# Side-chain recognition between a minibinder and a DUF4259 protein

The target is a DUF4259 domain-containing protein from Bacteroidota.

Target sequence: MWGDQPWDNDPAADWYGTMMKKTGLAAHVRKTLSEELHKDSADVLRAAAFCLVQFGRIYVWPTEELKDDLKLGIAALKQVLEDDEYCHSIEITIDVREELAQLEERLNTYIW

Starting minibinder sequence: NSAEDMTPEEQPEDLTKGMMALHEIMQEIRANGGKPDAAEVRRRLEKLLPSDDLVELLFVHIIAMAALIAQ

The predicted pose of the binder on its target:
Amino acid sequence: MWGDQPWDNDPAADWYGTMMKKTGLAAHVRKTLSEELHKDSADVLRAAAFCLVQFGRIYVWPTEELKDDLKLGIAALKQVLEDDEYCHSIEITIDVREELAQLEERLNTYIW
Amino acid sequence: NSAEDMTPEEQPEDLTKGMMALHEIMQEIRANGGKPDAAEVRRRLEKLLPSDDLVELLFVHIIAMAALIAQ
Repeated sequence: MWGDQPWDNDPAADWYGTMMKKTGLAAHVRKTLSEELHKDSADVLRAAAFCLVQFGRIYVWPTEELKDDLKLGIAALKQVLEDDEYCHSIEITIDVREELAQLEERLNTYIW
Repeated sequence: NSAEDMTPEEQPEDLTKGMMALHEIMQEIRANGGKPDAAEVRRRLEKLLPSDDLVELLFVHIIAMAALIAQ
């Protein structure tokens, strides 16, 4: 009970954490980011990082990996912003910058 | 227990398509004021995702986010 998002209460956070573990989504995102970083893969990088935008938060994402996975997502979105073919419009660029800002705020705000 | 032989990580391009669907569906919901067709969302996820657990995670999350957007 620390906010108004769907995961901002103990029962909801427990459900999200359990499902993250059952699905293995965090491990898949980590593998995808690790393999595709520094390649010409902006669409895949952004899609994997978007899972961090949606689920990459304390009490949802596996706690032991969250810090490092946020760093991977940040690196991925910074690379996406450097890809002029992918970021061909100001609307896409603004959206990616907002996604990046969310991950950076979490990394800099959470207590590790 | 033995159902754990195959994990979603062994099919990276298939799960990537599911992750792209999450992004697309969320954008559609924001554009329409949080009013998704729940049956159509579930059908799209079932078509793209390799496991019922992934379908459930993404479906429940999408519906919860839609409700938040609508208020």

All structures and binding effects here are computed, not measured, and may be mistaken.

## Step 1. Lys47

With glutamate in place of the binder's Lys47, the modelled interface improves greatly, and this variant becomes the baseline for further edits. Neither side chain makes lasting contact with the target from this site in helix 2. Elsewhere, binder Glu10 meets target Thr23, target Leu25 trades binder Leu54 for Leu15, and binder Thr16 leaves target Val44 to hydrogen-bond with His28. The charge reversal may act indirectly, but the contacts do not show how.

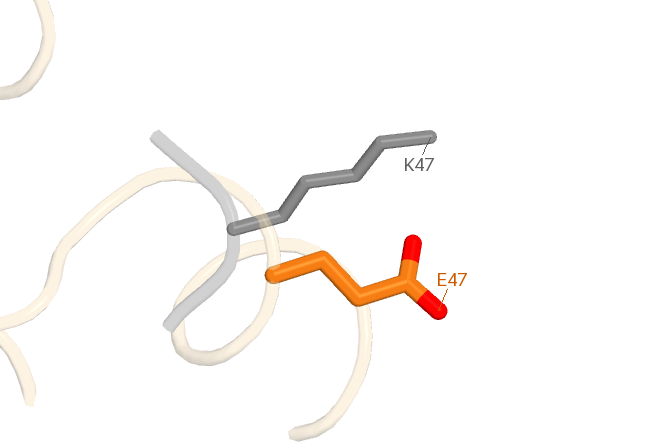
Glutamate in place of Lys47, with no target residue near enough to draw; close-ups show the old side chain in gray, the new in orange and target residues in blue. In every panel, a dashed line is a polar contact in that particular model; the text goes by what most predictions agree on, which may be fewer bonds.

## Step 2. Pro12 and Met20

Isoleucine in place of both Pro12 and Met20, in binder helix 1, gives a much poorer predicted binder, and neither edit is kept. Where proline only grazes target His28, Ile12 lies against His28 and Val44 and forms a backbone hydrogen bond to the histidine. Ile20 loses methionine's contact with target Ala47. The binder shifts, and the hydrogen bond from its Thr16 to target His28 disappears. The local gains seem to cost a better overall fit, though either edit could be responsible.

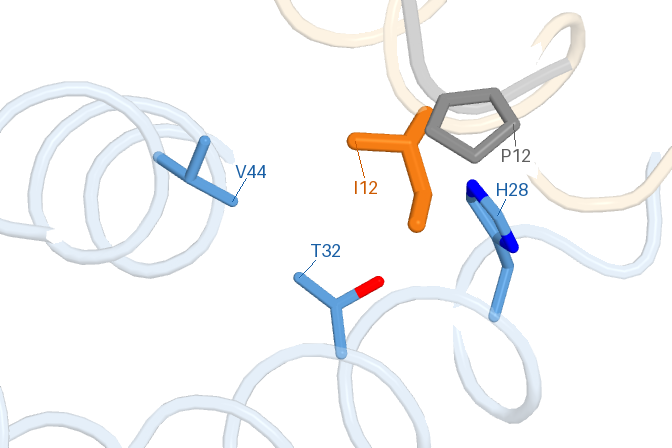
Isoleucine in place of Pro12 near target His28, Thr32 and Val44, with the old binder laid onto the new pose.

## Step 3. Leu15 and Leu57

The binder takes phenylalanine in place of Leu15 and valine in place of Leu57. It is predicted to bind far worse, so the baseline stands. In helix 1, Phe15 keeps target Leu25 and His28 and adds Thr23, while binder Thr16 loses its hydrogen bond. In helix 3, Val57 holds target Trp15 and Met19 but no longer reaches Tyr16 or Phe55. Valine probably underfills this hydrophobic patch, although its effect cannot be separated from that of Phe15.

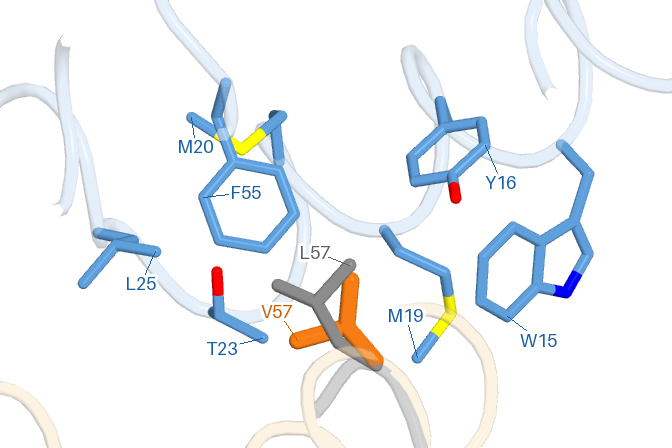
Valine in place of Leu57, facing target Trp15, Tyr16, Met19 and Phe55.

## Step 4. Leu57 and Met65

Binder helix 3 takes phenylalanine in place of Leu57 and glutamine in place of Met65. The design is predicted to bind better, and both edits enter the baseline. Phe57 retains leucine's contacts with target Trp15, Tyr16, Met19 and Phe55 and extends to Met20. Gln65 gives up methionine's packing against target Pro6 and Trp7 and merely brushes Gln54. A nonpolar ring suits a pocket of aromatics and methionines, which offers a plausible explanation, but neither edit is tested alone.

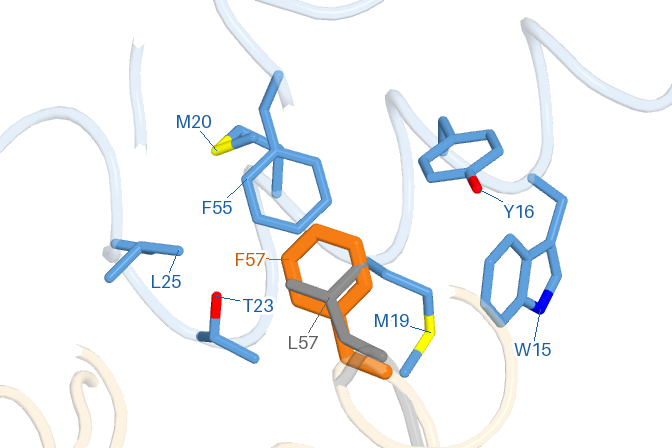
Phenylalanine in place of Leu57, among target Trp15, Tyr16, Met19, Met20 and Phe55.

## Step 5. Glu10

With isoleucine in place of Glu10, in a binder loop, the modelled interface deteriorates sharply, and the edit is dropped. Glutamate rests on target Thr23; isoleucine also reaches Leu25 and His28, making a backbone hydrogen bond to the latter. However, binder Pro12 and Thr16 lose their hydrogen bonds to that histidine, and binder Met19 leaves target Ala48. The loop's new grip may unseat the start of helix 1.

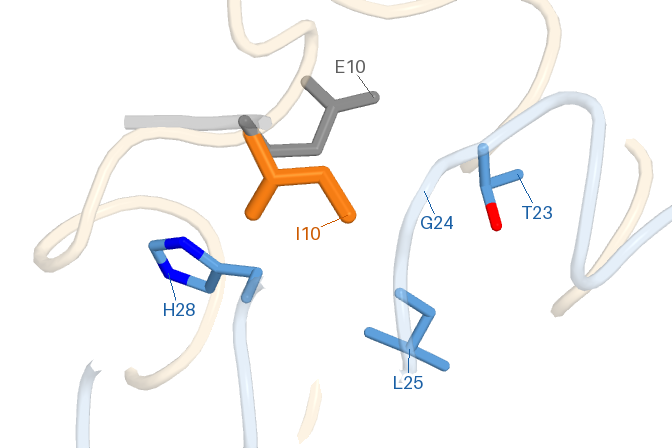
Isoleucine in place of Glu10 near target Thr23, Leu25 and His28, with the old binder laid onto the new pose.

## Step 6. Phe57

Tyrosine in place of the binder's Phe57 makes a far poorer predicted binder, so phenylalanine stays. The ring still touches target Trp15 and Met19 but loses Tyr16, Met20 and Phe55. Tyrosine differs only by a hydroxyl, a group that is costly to bury without a hydrogen-bond partner. That cost likely keeps the ring from settling into the pocket.

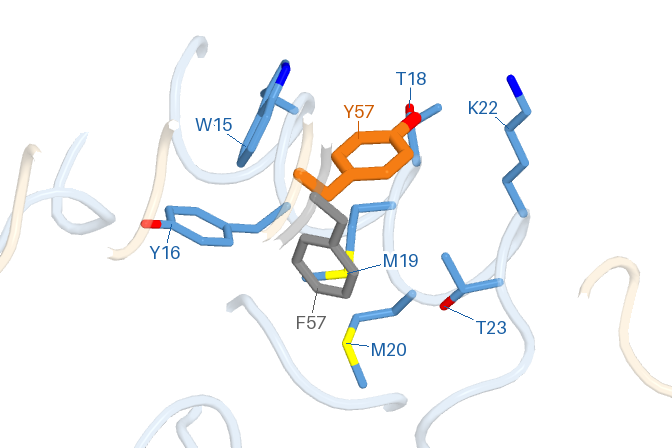
Tyrosine in place of Phe57, with target Trp15, Tyr16, Met19 and Met20.

## Step 7. Glu56

Aspartate in place of Glu56, in binder helix 3, leaves predicted binding about the same, and the baseline keeps glutamate. Glu56 lies along target Trp15 and Met19, whereas the shorter aspartate only skims Trp15. With the charge preserved, that extra packing appears to matter little.

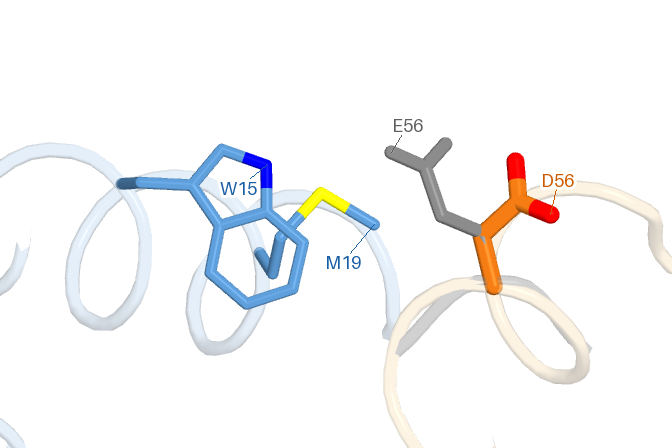
Aspartate in place of Glu56, beside target Trp15 and Met19.

## Step 8. Leu22 and His61

This step puts tryptophan in place of Leu22 in binder helix 1 and alanine in place of His61 in helix 3. The modelled interface deteriorates greatly, and both edits are discarded. Trp22 keeps leucine's contacts with target Phe50, Gln54 and Phe55 and adds Cys51. Ala61 touches only target Phe55, losing histidine's packing and hydrogen bonds with Tyr16 and Gln54. Stranding those polar groups could explain the result, as could crowding by the bulky tryptophan.

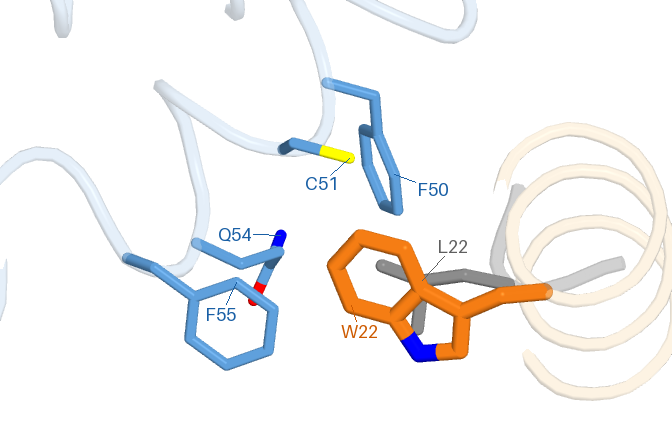
Tryptophan in place of Leu22, against target Phe50, Cys51, Gln54 and Phe55.

## Step 9. Arg30

With lysine in place of Arg30, in binder helix 1, the design is predicted to bind about as well as the baseline, which is retained. Either residue forms a salt bridge with target Glu98, so arginine's broader charged group seems to offer no special advantage.

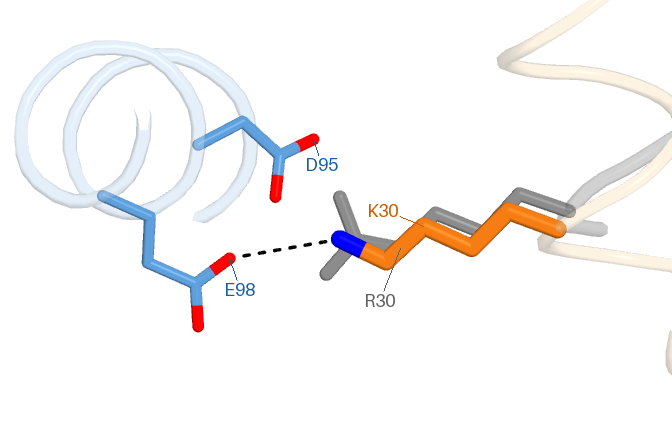
Lysine in place of Arg30, near target Asp95 and Glu98.

## Step 10. Leu15

Methionine in place of the binder's Leu15 yields a poorer predicted binder and is not adopted. Both side chains sit against target Leu25 and His28. Nearby, binder Glu10 loses target Thr23, while binder Met19 gains target Val29. These exchanges do not clearly explain the decline; flexible methionine may simply cost more to hold still.

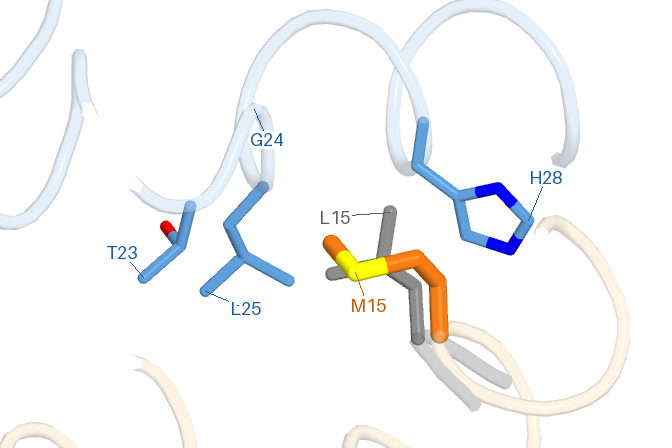
Methionine in place of Leu15, beside target Thr23, Leu25 and His28.

## Step 11. Met19

With leucine in place of Met19 in helix 1, the binder is predicted to bind worse, and methionine remains. Leucine preserves the contacts with target His28, Ala47, Ala48 and Cys51 and adds Val29. Yet binder Pro12 loses its backbone hydrogen bond to target His28, and target Leu25 now meets binder Phe57 instead of Leu15. The branched side chain may fit this hollow only by displacing its neighbours.

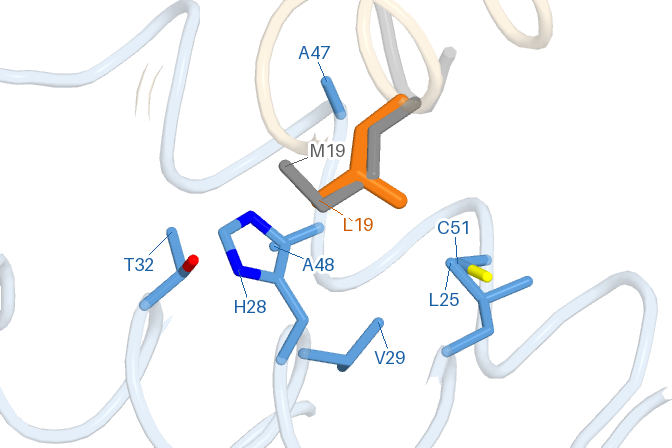
Leucine in place of binder Met19, among target His28, Val29, Ala47, Ala48 and Cys51.

## Step 12. Asp53 and Gln65

Binder helix 3 receives glutamate in place of Asp53 and lysine in place of Gln65. The result is a much poorer predicted binder, and the baseline holds. Beforehand, Asp53 forms a salt bridge with target Lys22 and Gln65 hardly reaches target Gln54. The variant cannot be placed reliably on the target, so its contacts are unknown. Either a longer acid or an added positive charge might be the cause.

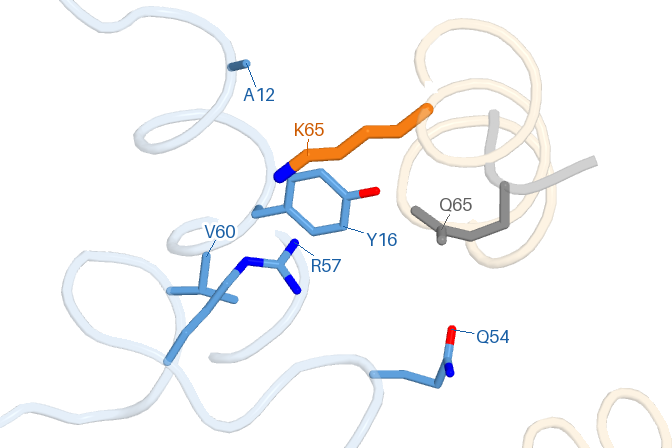
Lysine in place of Gln65 near target Tyr16, Gln54 and Arg57, with the variant laid onto the baseline pose.

## Step 13. Thr7

Serine in place of the binder's Thr7 makes little difference to predicted binding and is not carried forward. Neither residue engages the target consistently from this loop, though binder Met19 picks up target Val29. Threonine's methyl group appears dispensable.

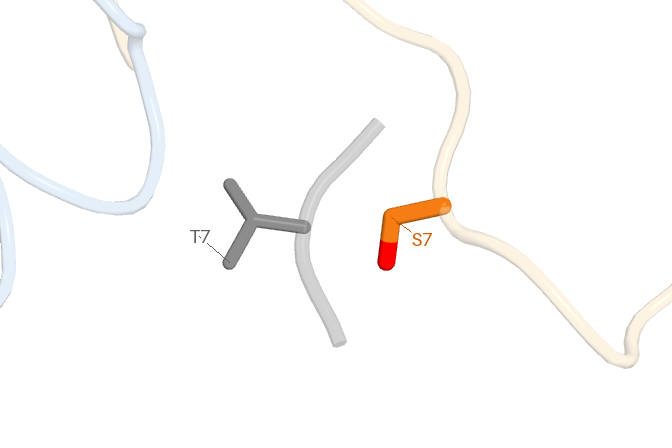
Serine in place of Thr7, with the old binder laid onto the new pose and no target residue near enough to draw.

## Step 14. Arg30

With glutamine in place of the binder's Arg30, the modelled interface is about as good as before, and the baseline keeps arginine. The salt bridge to target Glu98 vanishes, and glutamine finds no stable partner. Elsewhere, binder Thr16 gains a backbone hydrogen bond to target His28, and binder Met19 reaches target Thr32. The bridge may be worth little, as is common when water competes for charges, or these gains may offset its loss.

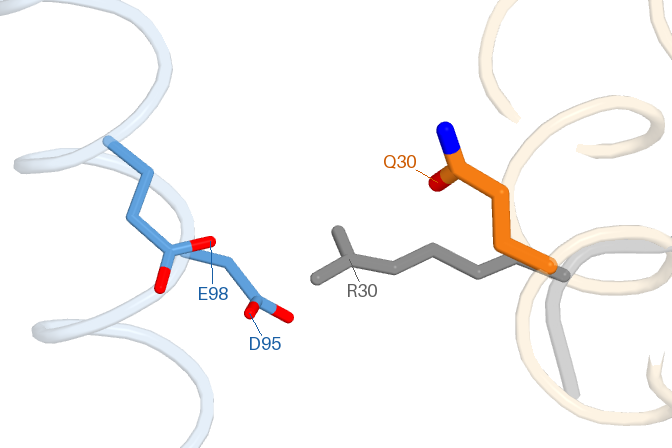
Glutamine in place of Arg30, near target Asp95 and Glu98.

## Step 15. Leu22 and Glu56

Given threonine in place of Leu22 and alanine in place of Glu56, the binder is predicted to bind far worse, and both edits are set aside. No dependable bound arrangement emerges. In the baseline, Leu22 covers target Phe50, Gln54 and Phe55, and Glu56 lies on target Trp15 and Met19. Small, polar threonine plausibly suits that aromatic surface poorly, but alanine also removes a charge that step 7 preserves, so the cause remains open.

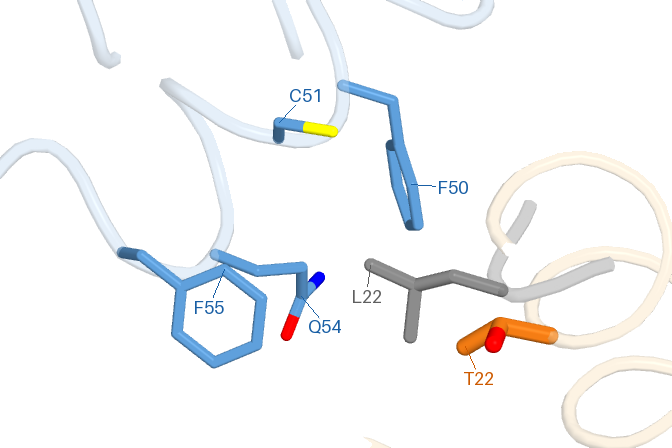
Threonine in place of Leu22, with target Phe50, Cys51, Gln54 and Phe55.

## Step 16. Leu54

With alanine in place of Leu54, in binder helix 3, the modelled interface deteriorates severely, so leucine is retained. Leu54 contacts only target Thr23, yet the variant has no convincing position on the target. So modest a contact hardly explains the loss. Leucine may also brace the binder's own helices or shield neighbouring contacts from water.

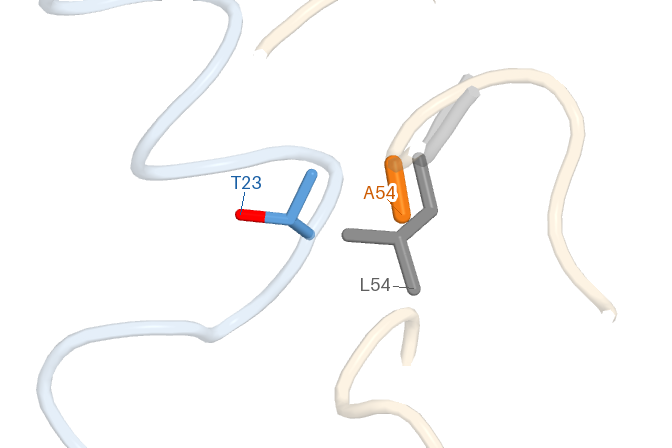
Alanine in place of Leu54, beside target Thr23.

## Step 17. Leu15 and Gln65

Histidine in place of the binder's Leu15, with asparagine in place of its Gln65, produces a far poorer predicted binder, and the baseline is unchanged. The variant's placement is too uncertain to assign contacts. Polar histidine may be a poor substitute for leucine against target Leu25 and His28. Gln65 only grazes target Gln54, but an effect of shortening it cannot be excluded.

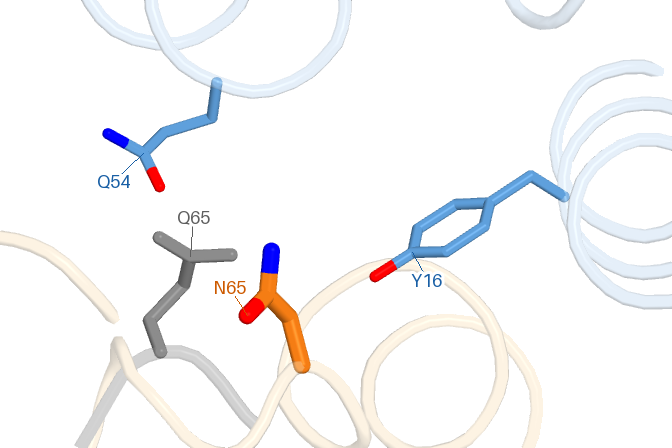
Asparagine in place of Gln65 near target Tyr16 and Gln54, with the variant laid onto the baseline pose.

## The resulting design

The best design is the baseline set in step 4, which is predicted to bind far better than the start. It carries glutamate in place of Lys47, phenylalanine in place of Leu57 and glutamine in place of Met65.

Final sequence: NSAEDMTPEEQPEDLTKGMMALHEIMQEIRANGGKPDAAEVRRRLEELLPSDDLVEFLFVHIIAQAALIAQ

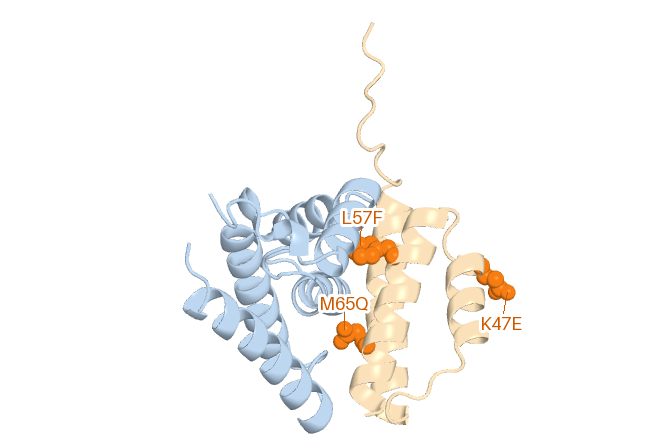
The whole final complex, with the target in pale blue, the binder in pale orange and the side chains that differ from the start as orange spheres.

## What this target asks of a binder

The predictions favor a largely hydrophobic face built from binder helices 1 and 3. On helix 3, they favor phenylalanine at position 57, in the pocket of target Trp15, Tyr16, Met19, Met20 and Phe55, and leucine over alanine at 54. The best design also keeps His61 hydrogen-bonded to target Tyr16 and Gln54, and Asp53 paired with target Lys22, though both are tested only in paired edits.

On helix 1, the predictions favor leucine at 15 against target Leu25 and His28, and unbranched methionine at 19 against target Ala47, Ala48 and Cys51. Paired edits also suggest a medium-sized hydrophobic residue at 22, facing target Phe50 and Phe55. The hydrogen bonds from binder Pro12 and Thr16 to target His28 seem worth preserving, since several poorer variants lose one or both. Away from the contact surface, glutamate is strongly preferred to lysine at binder position 47, while positions 7, 30 and 56 tolerate the single edits tried.

The predictions disfavor a hydroxyl on the ring at binder position 57, truncation at 54 and isoleucine at 10. More generally, they argue against edits that gain local contacts while disturbing the arrangement around target His28.